Side-chain replacements in a minibinder modelled against a Pseudoalteromonas NUDIX protein

The target is a NUDIX domain-containing protein from Pseudoalteromonas, or possibly one domain of it. Its site spans a loop near the N terminus, strands with adjoining loops, and a helix-loop-helix stretch near the C terminus.

Target sequence: MRNLNPVPVTPLTGTLKSRPTARAIIVDGKNILLVYTKRYDDFGLPGGGIDAGESTNEALKRELREEIGAVDIQIHREFGVYEEYRPDRHESNVAWHIESYYYVCSLNAPLGTAMPEEYEINSGLEARWVNINDAIAHNLKILDSDIAGFSVHRELAVLQKIKTELMNF

Starting binder, 79 residues: MDDDDDDDDDDELLLFLNWFKYLQQQFIAIFTIRVETNGDGDPSVDEVLAQFRRLVRRAMRYLNGDDDDDDDERRLRRR

Here is the predicted structure of the unmutated complex.
């Protein structure tokens, strides 16, 4: 699977822990289904961590049900992986190897009711259909602000590739 | 007491090296991605310094626990 990170990354030092995540690309014309996070004022692709013993399919279905209320999705193909490393917040000798796997998906049924966890509710998390150019422009603005999180540049890189490869502009 | 000065020094060095390397990789990635979106010509010195200051402030808020929002940690790993 191709790496969506445009810059070579090297591992951090210490005990490396793995964190694979799975995220869905669901497009309709020039619109894409994204998750808005009020706390960071940014857009990201829906998805999250793959739990131990869970297949990618199971993880995507679980995460999308929780975040956007998607009750039935189809996974069509791999799009790419964004590889990065991040120090652990609490343990100085621990770092995370994070692989964000992106998949081209479609909805088999209309969105249902989202079931976000408490911290997602506190962050103001909301599913939205967004024009891809608007999402890119907005995230670029946020990247240059003090409220940017650690992941908005990754989502920006992925959105730009989605626009180029999956949409006719 | 299991405090060991050698262990404490190793932990501090590891913390510094990992955060320095992380911030360097983030800094390079951010500017590479901006160039690839066709939104940027050559950045000015002021733009470079502003972005660097933002990265440092973001890292400090994260390390200090001033942000009780686990949203980025949730996207990567929750605990």

All structures and effects described here are computed, with predicted complexes evaluated at their interface, and none is measured. Each round alters the binder and is compared with the reference, the best design so far. Target residues are identified as such; all others belong to the binder.

Round 1 introduces R57N+R58N+R78M. Arg57 forms a salt bridge with target Asp146, Arg58 hydrogen-bonds to the backbone of target Ala148 and Gly149, and Arg78 lies near target Arg19 and Arg62. The combination is predicted to be neutral and is not kept. The new residues make little contact, so relief of charge repulsion at position 78 may offset the lost bonds.

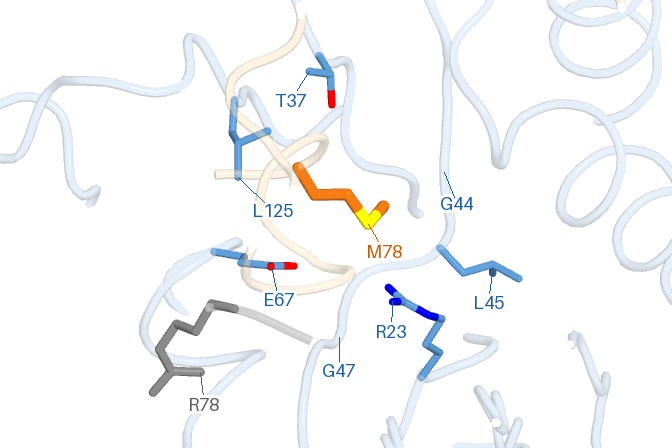
R78M near target Arg23, Gly47 and Glu67, with the old binder laid onto the new pose (old side chain gray, new orange, target blue). Throughout, dashed lines are the polar contacts of just the one model drawn; the discussion ignores those that don't recur across predictions.

Round 2 tests R34K+T37I+D68P. Arg34 contacts target Leu143 and Asp144, Thr37 grazes target Gln160, and Asp68 pairs with target Arg39. This design ranks higher and becomes the reference. Lys34 preserves the salt bridge, Ile37 packs against target Ile136 and Gln160, and Pro68 rests on target Arg39 with a backbone hydrogen bond to target Tyr40. Added nonpolar packing plausibly helps, though the three effects cannot be separated.

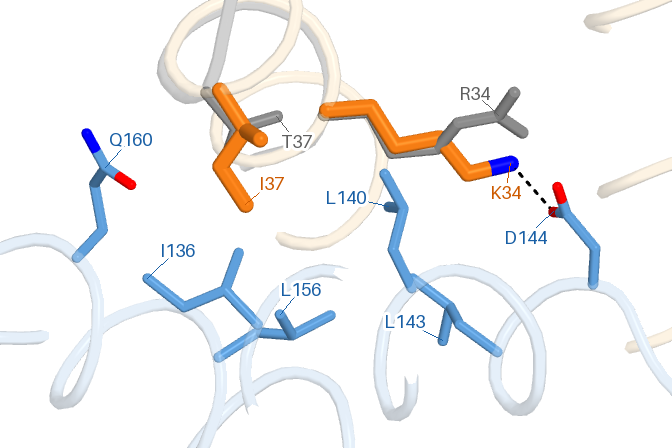
R34K and T37I beside target Ile136, Leu143, Asp144 and Gln160.

In round 3, R54E+R57A+R79H replaces the arginines paired with target Asp144 and Asp146, and one that skims target Tyr119. The calculation disfavors it. Both salt bridges vanish, and Glu54 brings negative charge to an acidic patch. Because round 1 tolerates losing Arg57, position 54 is the likelier cause.

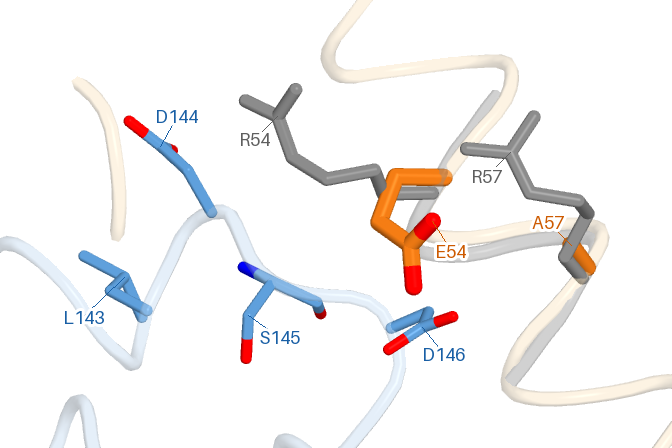
R54E and R57A opposite target Asp144, Ser145 and Asp146.

Round 4 combines Y22L+A29G+Q51I+A59E. Tyr22 lies against target Tyr85, Arg86, Pro87 and Phe150, while the other three make only glancing contact. The ranking is essentially unchanged, and the reference stands. In a shifted pose, Leu22 still reaches target Arg86 and Pro87, and Glu59 gains a salt bridge to that arginine, perhaps compensating for the lost ring.

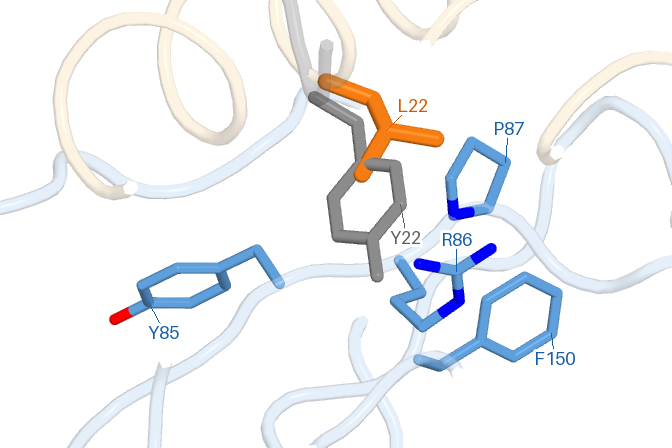
Y22L with target Tyr85, Arg86, Pro87 and Phe150.

Round 5 makes I33W+R54L+R61T+Y62E. Ile33 packs against target Leu156, Ala157 and Gln160, Arg54 pairs with target Asp144, Arg61 bonds to the backbone of target Asp146, and Tyr62 contacts target Arg89 and Phe150. The variant is predicted to bind far more weakly. The pose moves, and although Trp33 reaches target Leu140, Leu54 cannot form the salt bridge and Thr61 loses contact. Removing these polar anchors probably contributes.

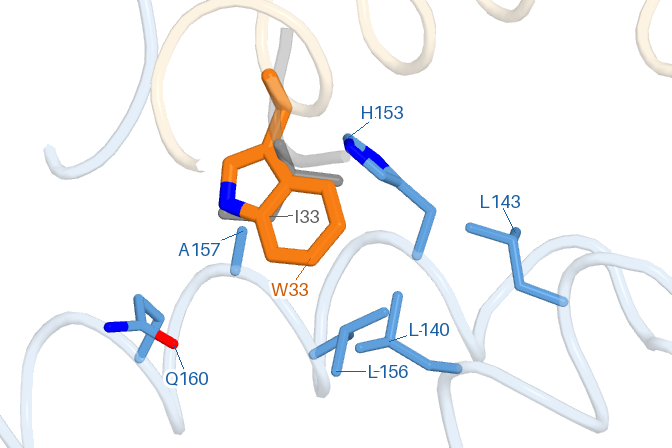
I33W among target Leu140, His153, Leu156 and Ala157.

Round 6 brings E12L+W19V+V56I+D67E. Glu12 and Val56 have no lasting target contact, Trp19 packs against target Pro87 and Phe150, and Asp67 pairs with target Arg39. The result comes out ahead in the prediction and is adopted as the reference. Val19 largely withdraws, whereas Glu67 reaches target Phe150 and forms a backbone hydrogen bond with target Arg89. Arg61 also gains a bond to the backbone of target Ala148. Better seating on this loop may explain the gain, but no replacement is isolated.

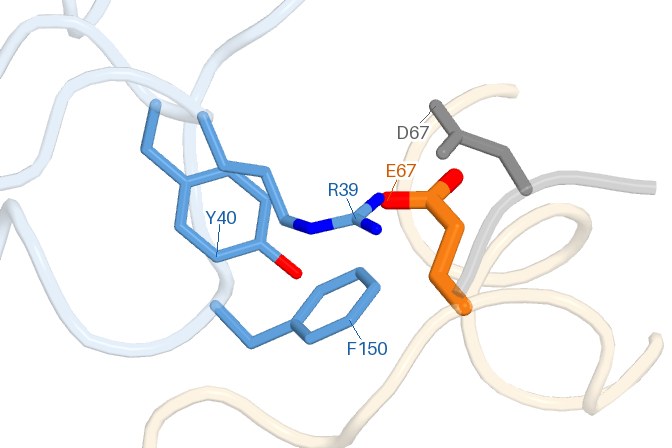
D67E near target Arg39, Tyr40 and Phe150.

Round 7 examines Y62W+E67D+E73R+R78K. Tyr62 contacts target Arg86, Pro87, Arg89 and Phe150, Glu67 shares the latter two, Glu73 touches target Gly48, and Arg78 has no stable partner. The set ranks lower. The pose shifts, Trp62 packs without the tyrosine's hydrogen bonds, and Asp67 and Arg73 lose most or all contact. Arg61 also loses its hold on target Ala148 and Phe150, suggesting poorer seating on that loop.

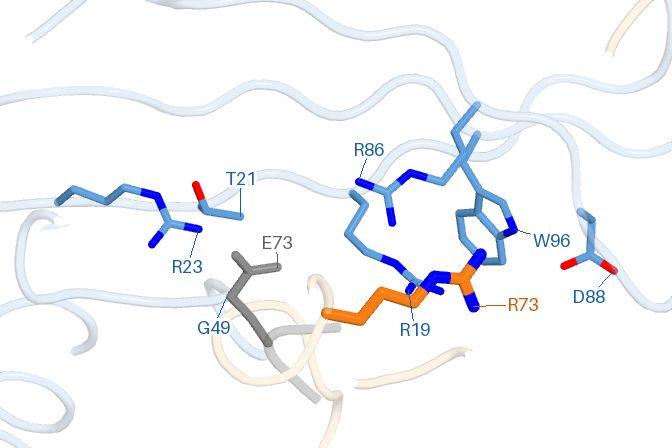
E73R with target Arg19, Arg23 and Arg86.

Round 8 applies N18L+K21E+R79Q. Asn18 and Lys21 hydrogen-bond to the target loop from Thr10 to Thr13, while Arg79 has no steady contact. The prediction is deleterious. Leu18 finds new packing, including target Pro87, but Glu21 only brushes the loop and the pose changes. Nonpolar contact apparently does not make up for the lost hydrogen bonds.

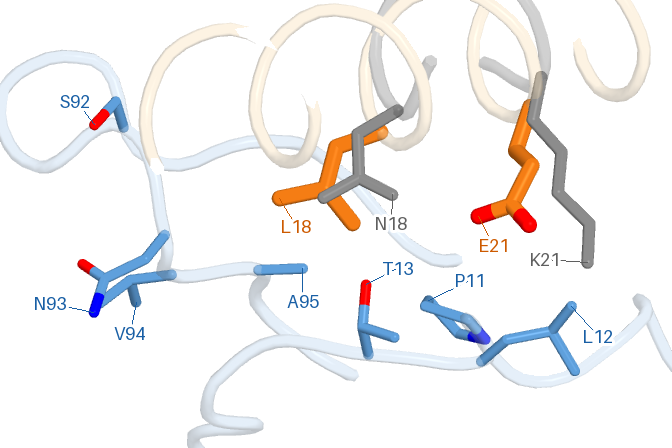
N18L and K21E beside target Pro11, Leu12, Thr13 and Asn93.

Round 9 tries R58T+R61V+Y62E+D71N. Arg58 and Arg61 bond to the target backbone at Leu143, Asp146 and Ala148, Tyr62 lies against target Pro87 and Phe150, and Asp71 pairs with target Arg86 and Arg154. The design falls far behind in the prediction. In the altered pose, Glu62 pairs with target Arg86, but the backbone bonds and both Asp71 salt bridges disappear. Their combined loss probably outweighs the new pair.

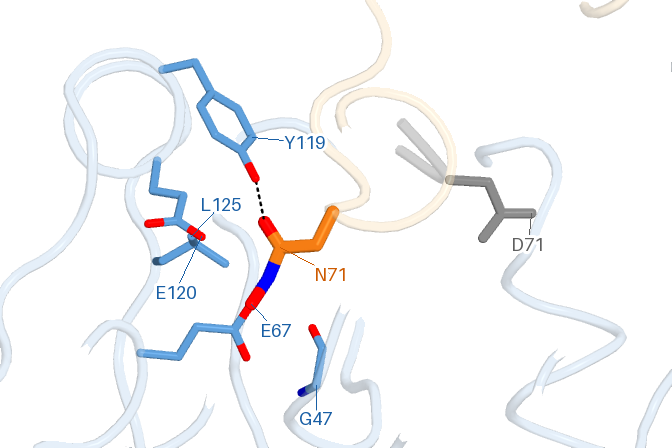
D71N near target Tyr119 and Glu120, with the old binder laid onto the new pose.

In round 10, K21E+D71E+R79Q alters the lysine bonded to target Thr10 and Pro11, the aspartate held by target Arg86, Ser151 and Arg154, and the unengaged Arg79. Weaker binding is predicted. Neither glutamate retains the original bonds, so charge alone may not suffice at position 71. However, K21E+R79Q also occurs in round 8 and could account for both results.

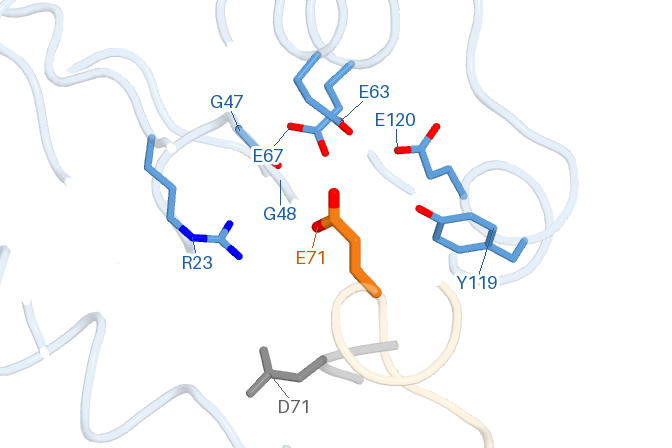
D71E near target Arg23, Gly48 and Tyr119, with the old binder laid onto the new pose.

Round 11 introduces L15A+Q25E+R61A+R78M. Leu15 touches target Ser92, Gln25 contacts target Val9 and Thr10, Arg61 bonds to target Asp146 and Ala148, and Arg78 is unengaged. The calculation strongly disfavors this set. Glu25 keeps its contacts and Met78 gains packing on target Glu117 and Tyr119, but both alanines largely disengage and the pose shifts. Losing Arg61 is a likely cause.

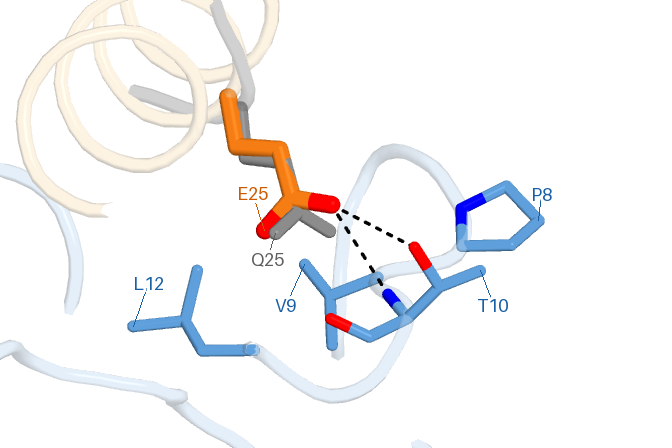
Q25E beside target Val9 and Thr10.

Round 12 tests L15S+I28M+E36Q+Q51E, whose original residues contact target Ser92, Val7, Gln160 and, faintly, Asp144, respectively. The effect is predicted to be neutral, leaving the reference in place. Ser15 and Met28 keep their partners, Gln36 loosens, and Glu51 approaches the like charge of target Asp144. New Arg58 bonds to target Gly149 and His153 may balance these costs.

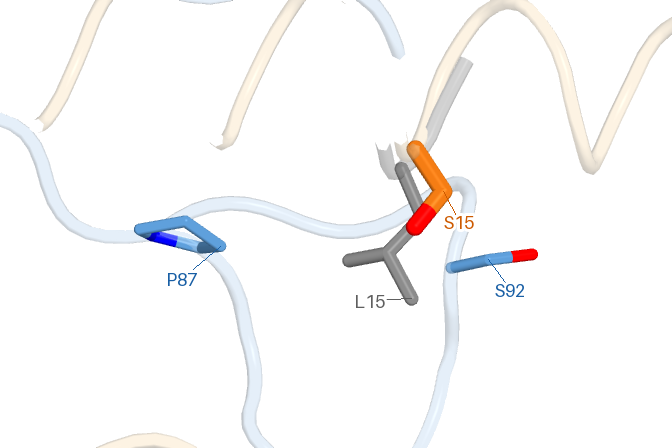
L15S near target Pro87 and Ser92.

Round 13 combines Y22F+R61M+E73K+R77E. Tyr22 packs against target Arg86 and Pro87, Arg61 grips the target's Asp146 loop, Glu73 touches target Gly48, and Arg77 lies near target Arg19 and Arg62. The variant ranks below the reference. Phe22 adds target Phe150, Lys73 reaches target Tyr119, and the repulsion at position 77 disappears. Met61, however, makes no lasting contact, suggesting that length cannot substitute for hydrogen-bond donors.

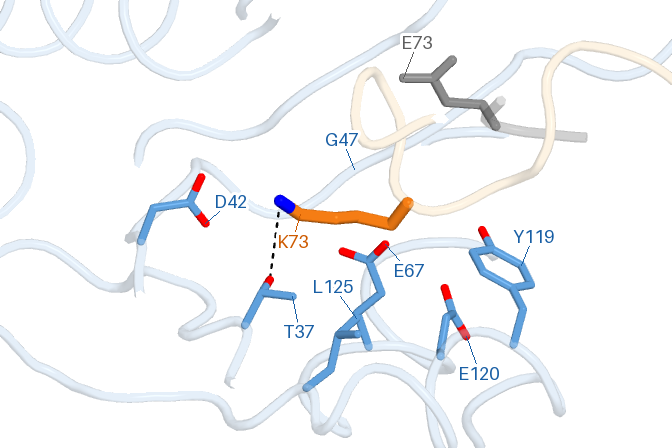
E73K near target Tyr119 and Glu120, with the old binder laid onto the new pose.

Round 14 makes D11N+I28A+R61E+R79K. Asp11 grazes target Ser92 and Asn93, Ile28 packs against target Val7, Arg61 bonds to target Asp146 and Ala148, and Arg79 is free. These replacements are predicted to be deleterious. Ala28 scarcely reaches its partner and Glu61 disengages, plausibly because a carboxylate cannot donate hydrogen bonds to backbone carbonyls.

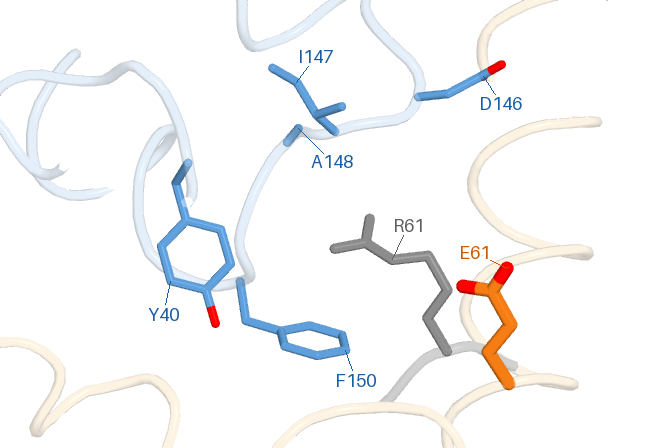
R61E opposite target Asp146, Ala148 and Phe150.

Round 15 applies L14F+L15P+E67L+R79T. Leu14 touches target Thr13 and Asn93, Leu15 touches target Ser92, Glu67 contacts target Arg89 and Phe150, and Arg79 has no partner. The design comes out behind in the prediction. Most contacts survive and Leu67 adds target Tyr40, so the contacts explain little. Proline at position 15 may strain the first helix.

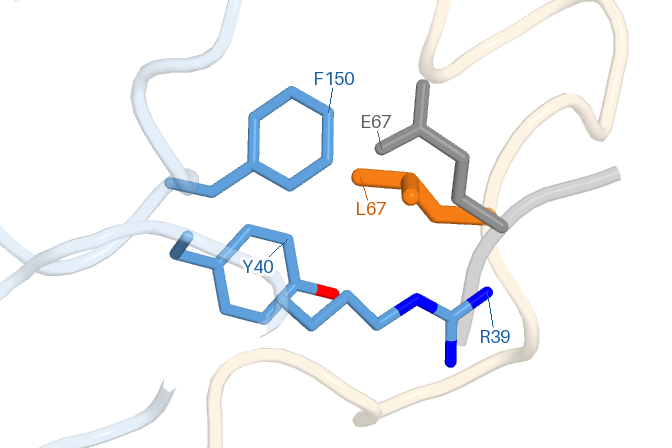
E67L with target Arg39, Tyr40 and Phe150.

The best design is that of round 6, carrying E12L+W19V+R34K+T37I+V56I+D67E+D68P. It ranks above the starting binder, and its interface is predicted with confidence.

Final sequence: MDDDDDDDDDDLLLLFLNVFKYLQQQFIAIFTIKVEINGDGDPSVDEVLAQFRRLIRRAMRYLNGDEPDDDDERRLRRR

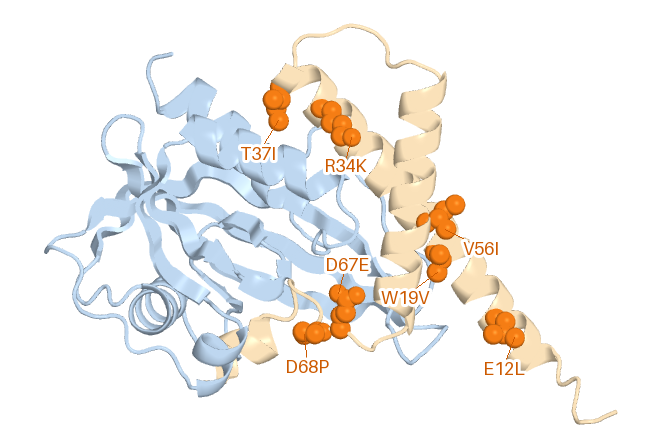
The final complex, with the target pale blue, the binder pale orange and side chains that differ from the start as orange spheres.

The predictions favor a binder that meets the target's acidic loop with basic side chains: Lys34 and Arg54 at target Asp144, and especially Arg61 along the backbone at target Asp146 and Ala148. Every set replacing Arg61 ranks lower, although each also changes other positions. Nonpolar Ile33 and Ile37 suit the patch around target Ile136 and Leu156, while hydrogen-bond donors at positions 18 and 21 suit the target's N-terminal loop. Tyr62, Glu67 and Pro68 cover target Arg89, Phe150 and Arg39, and Asp71 complements target Arg86 and Arg154.

Positions 19, 22 and 57 appear more permissive. The calculations argue against sets that place acids at positions 21, 54, 61 or 62, remove the basic side chain at 54 or 61, replace Asp71, or put proline at position 15 in the first helix.